Substitutions in a nanobody directed at a DUF1330 domain-containing protein

A tyrosine on a helix of the target, a DUF1330 domain-containing protein, lies at the centre of the site considered here, with small nonpolar residues beside it and an arginine on either flank. The binder is a nanobody of 119 residues. All structures and outcomes are computational predictions, and none has been tested in the laboratory.

Target sequence: MAAYVISEVEVRDIEAMERYRALAAGSIAQYGGRYLVRGGPAETVEGGPPAKTLIIVEFPSMARLREWYASPEYAQALDERWRALDRRLIFVEGAAPA

Starting nanobody sequence: EVQLVESGGGLVQPGGSLRLSCAASGFTLSDYIMSWVRQAPGKGLEWVATIWHLDGYIDYVDSVKGRFTISRDNAKKSLYLQMNSLRAEDTAVYYCARIDTSPRGGYYRGQGTLVTVSS

Structure prediction before any mutation:
Amino acid sequence: MAAYVISEVEVRDIEAMERYRALAAGSIAQYGGRYLVRGGPAETVEGGPPAKTLIIVEFPSMARLREWYASPEYAQALDERWRALDRRLIFVEGAAPA
Amino acid sequence: EVQLVESGGGLVQPGGSLRLSCAASGFTLSDYIMSWVRQAPGKGLEWVATIWHLDGYIDYVDSVKGRFTISRDNAKKSLYLQMNSLRAEDTAVYYCARIDTSPRGGYYRGQGTLVTVSS
């Protein structure tokens, strides 16, 4: 089953965010991930505070997602992450395909 | 002060075994994702194995599955990598790494221990 990284992001430093994005994207691709949502416009229809920037990445499996997150390739992006943004990061297993 | 000190590397013949140790200090080992990564001569870092702090999930790169075993001993504040059936391509500097998932967390790696697999 596919697995998903869902990230709710507030950008803290635009230049650091650009460096983080480049490094993160490279690592995601290397581990078989693909972006489904990458900061596209979002509308809060019901509930809560205004929508944050949303990132959604699909991986082939939870195992591959975990390999990516723990990888030395993603570690390069992590060095920029704390300066670049604040986030809530959720890993979720997808539904079985129809 | 966070420190990771790897040991147990050395010269070993193909088919042999080594057990690497990583002594951790300045933090509670079980609170973090812990990994082994390696760097072969002239190459970049390669992920080898990870043990996850929350659920104890363990995974390995395909090339070492069935030969390497990651483990930790929280009382001894140590991470281990048991390496069996060693091959020449396993020759590398092996690093213990800590991944902090907190908002201000990051990636920390020790100084490494050399493993040479040669006749």

Residues are numbered sequentially along each chain, not by an antibody scheme. In the starting model, that tyrosine, target Y69, lies against binder I33 in CDR1 and T101 in CDR3. Binder T50 and I99 cover target A70, while the framework residues V37 and L45 meet target P72. In CDR2, W52, D55 and Y57 gather around target R66. CDR3 also reaches target R81 through the backbone of S102 and G105, and target A75 through Y107. Each mutant is made from the best design so far, the incumbent, and compared with it. All substitutions are in the binder.

The first mutant carries T101→L, replacing the CDR3 threonine that rests against target Y69. It underperforms the starting design in silico by a wide margin. No reliable binding arrangement emerges, so the leucine has no contacts to interpret. A larger aliphatic side chain would ordinarily suit an aromatic neighbour, but that is evidently not enough in this background.

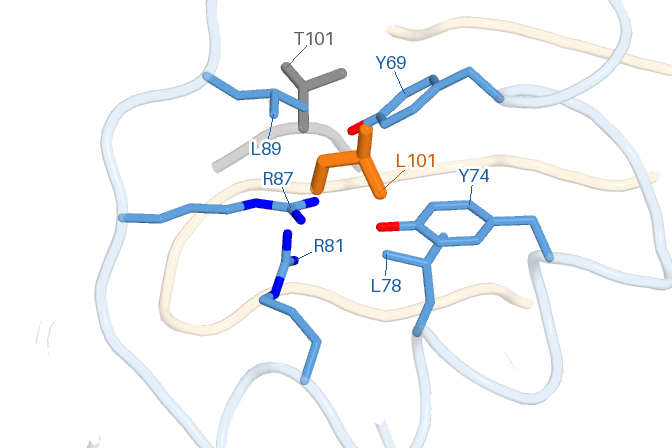
T101→L is laid onto the earlier design's pose near target Y69, L78 and R81, with the old side chain in gray, the new one in orange and target residues in blue. Dashes in these pictures mark polar contacts in a single prediction; the discussion ignores those that don't recur across predictions.

The next mutant combines T101→L with S102→G, changing both the threonine on target Y69 and the serine whose backbone hydrogen-bonds to target R81. The predicted effect is strongly negative, and the nanobody cannot be placed with confidence. Whatever flexibility glycine adds to the loop does not rescue the leucine.

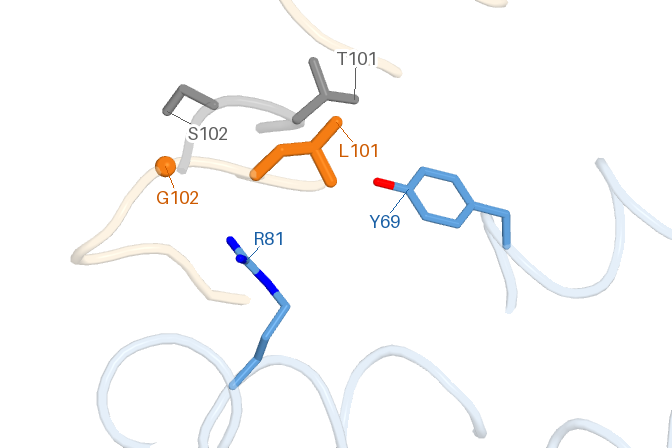
T101→L and S102→G are shown with target Y69 and R81.

S102→G alone removes the side chain from the residue that bonds to target R81. This mutant is predicted to bind worse, and its position on the target is uncertain. Glycine retains the backbone groups needed for the bond, so the cost may come from a looser CDR3.

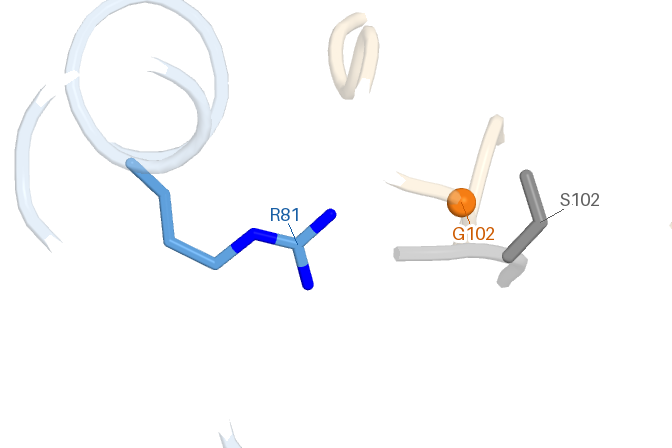
S102→G is shown with target R81.

S102→Q puts a longer polar side chain at the same backbone contact with target R81. The modelled interaction gets weaker, again without a dependable structure. Since both a smaller and a larger residue fall short, serine may favor a useful loop shape in the starting design, which remains the incumbent.

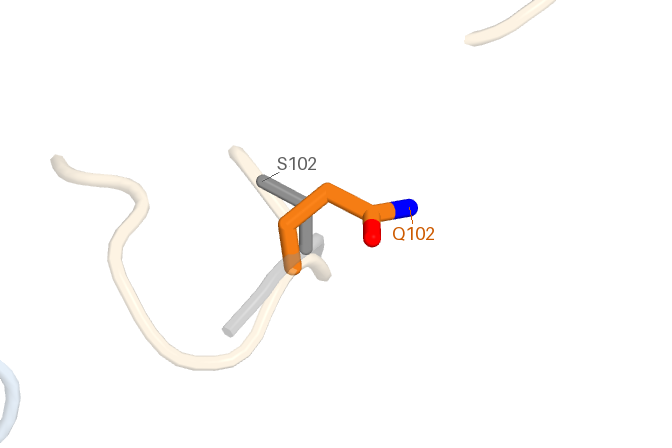
S102→Q is shown with no target residue close enough to be drawn.

L29→E, at a CDR1 position with no steady target contact, is paired with T101→L at the contact with target Y69. The pair outperforms the starting design in silico and becomes the incumbent. Binder L101 lies against Y69, and binder I99 shifts from target A70 to Y69 and L78, suggesting a more continuous hydrophobic patch. The backbone bond from binder G105 to target R81 is lost. Only E29 separates this mutant from the first, so it makes the difference when L101 is present, although it has no steady contact either. An indirect effect on loop conformation is possible, but the contacts do not explain it. Whether leucine itself improves on threonine is not established.

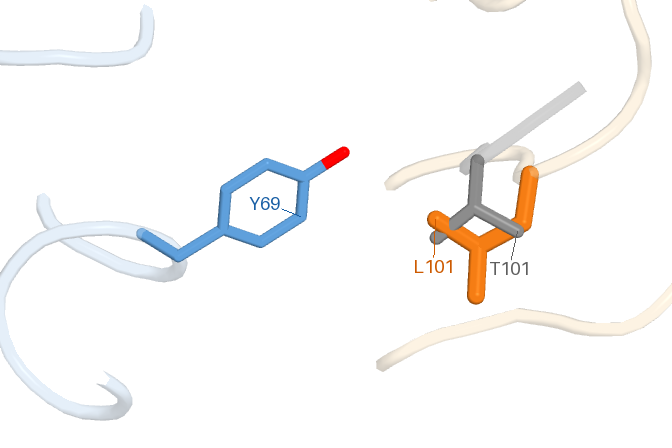
T101→L is shown with target Y69.

I99→Q places an amide at the CDR3 position that now touches target Y69 and L78. The predicted effect is negative. Glutamine reaches the same residues, and binder I33 gains a contact with target A70. The likely cost is chemical, since a polar amide is a poorer partner than isoleucine for an aromatic ring and a leucine.

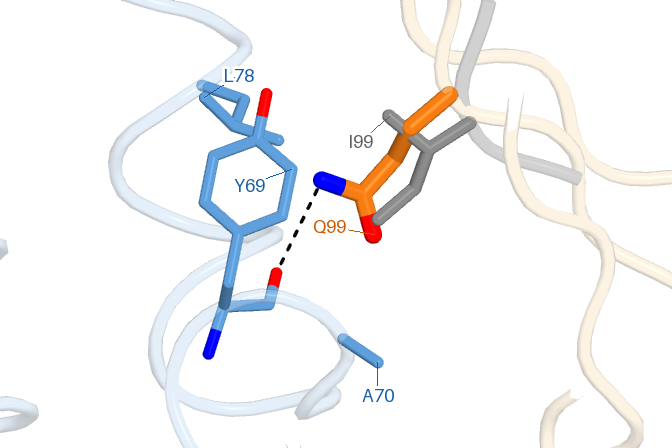
I99→Q is shown with target Y69, A70 and L78.

S35→M in CDR1 and R104→W in CDR3 replace a serine that grazes target A70 and an arginine in slight contact with target R81 and W82. The mutant is predicted to bind far worse and yields no trustworthy complex. Methionine may crowd the interface, or tryptophan may disturb the loop, but the two effects cannot be separated.

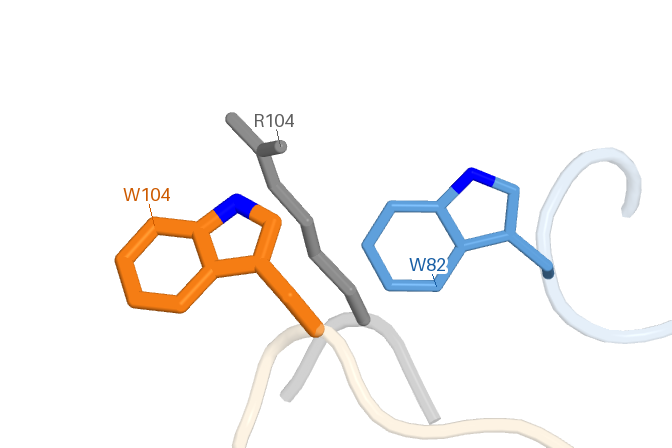
R104→W is shown with target W82.

E29→L restores the original leucine at a position without steady target contact, while I33→V shortens the CDR1 side chain on target Y69. The modelled interaction becomes much weaker, and no convincing placement is found. The result resembles that of the earlier mutants pairing binder L29 with L101, although this mutant alone cannot assign the loss to either substitution.

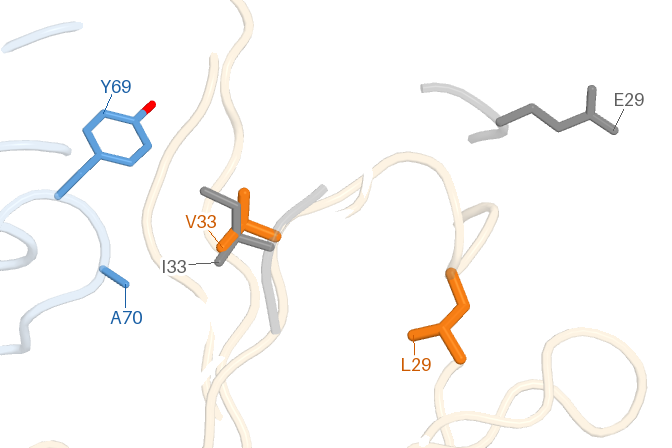
I33→V and E29→L are shown with target Y69 and A70.

I33→V by itself trims the same contact with target Y69 while keeping binder E29. It is predicted to bind better and is carried forward. Valine still touches Y69 and, being branched like isoleucine but one carbon smaller, may fit the ring more easily. The comparison points to E29→L as the source of the preceding loss, showing again that a residue outside the interface can govern the prediction.

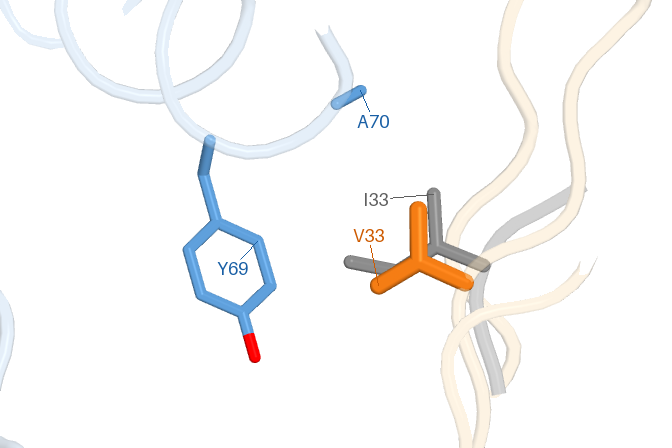
I33→V is shown with target Y69 and A70.

I99→H brings an imidazole ring to the position that spans target Y69 and L78. This mutant underperforms the incumbent in silico. Histidine stays against Y69 and forms a hydrogen bond to its backbone, but gives up L78, which binder Y107 now touches. Taken with the glutamine result, this suggests that position 99 needs nonpolar bulk and that a new hydrogen bond does not repay the burial of a polar group.

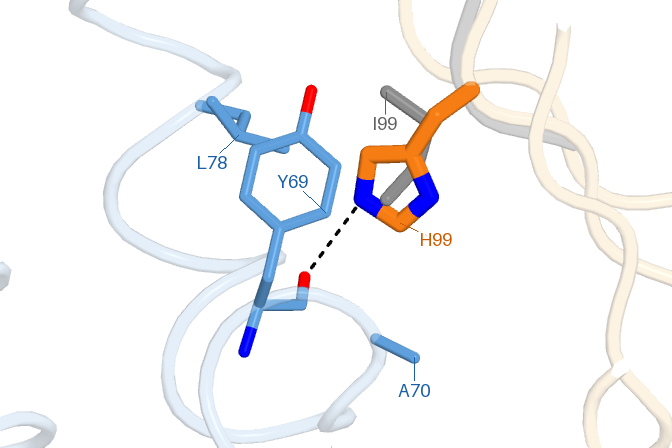
I99→H is shown with target Y69, A70 and L78.

G105→D and Y107→I alter a CDR3 glycine that only brushes target R81 and the tyrosine lying on target A75. Their predicted effect is large and negative, with the binding geometry left unresolved. An aspartate near an arginine might form a salt bridge, but any such benefit is not apparent. The loop may need the backbone freedom of glycine, the broad ring of tyrosine, or both.

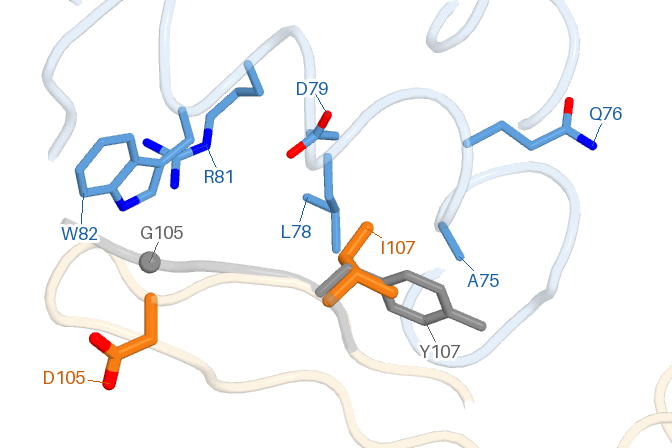
Y107→I and G105→D are shown with target A75, L78, D79, R81 and W82.

T50→M enlarges the CDR2 residue over target A70, and G105→W adds an indole at the glancing contact with target R81. The mutant falls far below the incumbent in silico and has no credible docked structure. Crowding at either position is plausible. Both mutants that replace binder G105 fare badly, but each carries a second substitution, so a requirement for glycine remains unproven.

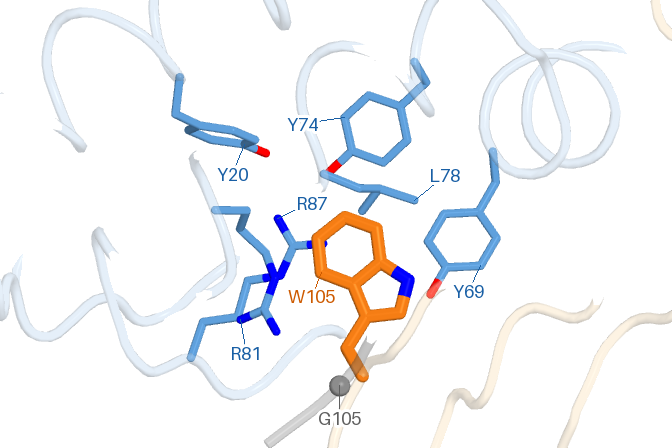
G105→W is shown with target Y20, Y69, Y74, L78, R81 and R87.

H53→D and L54→Y change adjacent CDR2 residues, neither of which is in steady contact with the target. The modelled interaction gets stronger, and both substitutions enter the incumbent. Binder Y54 makes marginal contact with target R66, while D53 has no consistent partner. Added negative charge and an aromatic ring could both suit the surroundings of an arginine, but so slight a contact explains little, and neither substitution is tested alone.

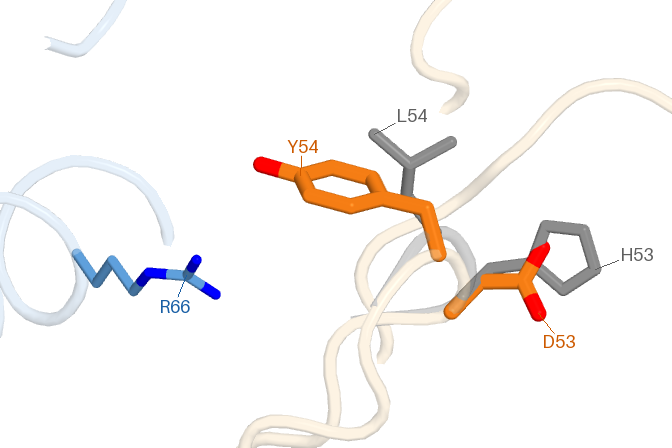
L54→Y and H53→D are shown with target R66.

Y57→F removes the hydroxyl from a CDR2 ring resting on target R66, and S102→M replaces a serine that by now only skims target R81. The mutant is predicted to bind worse. Binder F57 keeps R66 and adds target A63, and binder Y54 gains a hydrogen bond to R66. In CDR3, however, M102 has no steady contact, and a backbone bond from P103 to target R81, present in the incumbent, disappears. The earlier losses at position 102 make methionine a reasonable suspect, though phenylalanine cannot be cleared.

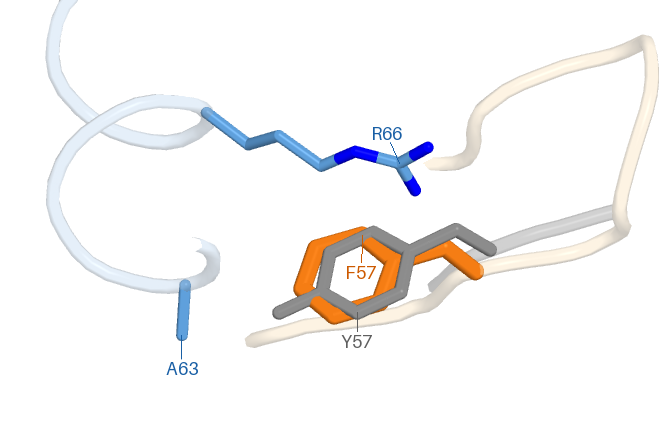
Y57→F is shown with target A63 and R66.

Y107→D exchanges the CDR3 ring that now covers target A75 and L78 for a short acidic side chain. The predicted interaction weakens sharply, and the nanobody has no well-defined position. Aspartate probably leaves these nonpolar residues uncovered and may be repelled by nearby target D79. A need for a large ring here would also fit the earlier mutant containing Y107→I.

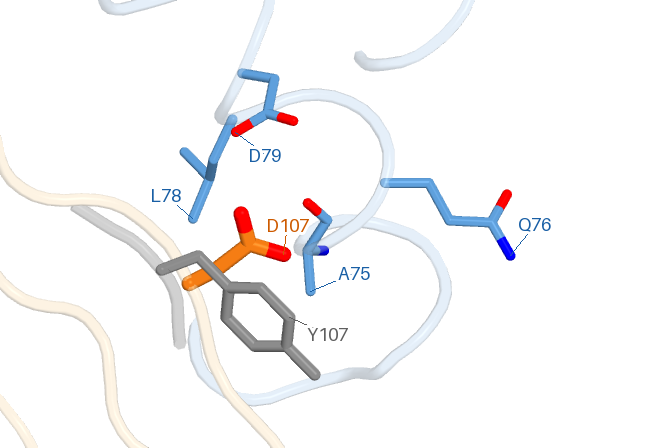
Y107→D is shown with target A75, Q76, L78 and D79.

D31→P introduces proline at a CDR1 position that has no regular contact with the target. Predicted binding is essentially unchanged, and the incumbent is retained. Proline likewise finds no steady partner. The backbone bond from binder P103 to target R81 is lost here too, which suggests that this bond alone is not decisive.

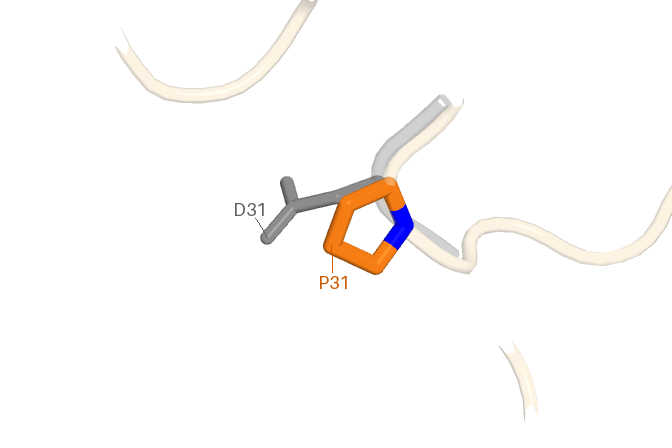
D31→P is shown with no target residue near enough to be drawn.

The best design overall carries L29→E, I33→V, H53→D, L54→Y and T101→L. It is predicted to bind far better than the starting nanobody, although confidence in its modelled interface is only moderate.

Final nanobody sequence: EVQLVESGGGLVQPGGSLRLSCAASGFTESDYVMSWVRQAPGKGLEWVATIWDYDGYIDYVDSVKGRFTISRDNAKKSLYLQMNSLRAEDTAVYYCARIDLSPRGGYYRGQGTLVTVSS

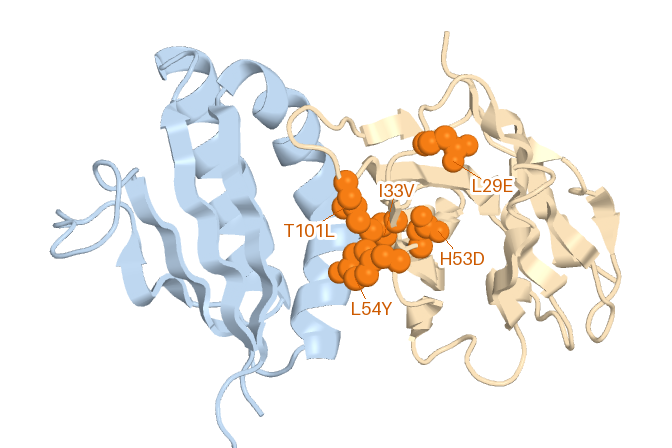
The whole final complex is shown with the target in pale blue, the binder in pale orange and the side chains that differ from the start as orange spheres.

The predictions favor a binder that surrounds target Y69 with nonpolar side chains: a compact valine at 33, tryptophan at 52, leucine at 101 and an isoleucine at 99 that also reaches target L78. Binder Y107 extends this surface over target A75 and L78, T50 covers target A70, and the framework residues V37, L45 and W47 enclose target P72. On one flank, target R66 meets the rings of binder W52 and Y57 and forms a salt bridge with binder D55, with D53 and Y54 favored as a pair in the same loop. On the other, target R81 hydrogen-bonds to the backbone of binder P103 and G105. The framework contacts, W52 and D55 are never varied, so their importance rests on the modelled structure alone, as does any penalty from binder D59 lying near the like-charged target E67.

The predictions disfavor polar replacements at binder position 99, aspartate at 107 and the tested departures from serine at 102. With less certainty, because the substitutions come in pairs, they also argue against added bulk at 35, 50, 104 and 105. Leucine at 101 is favored only alongside glutamate at 29, so the two are best kept together even though only the leucine touches the target.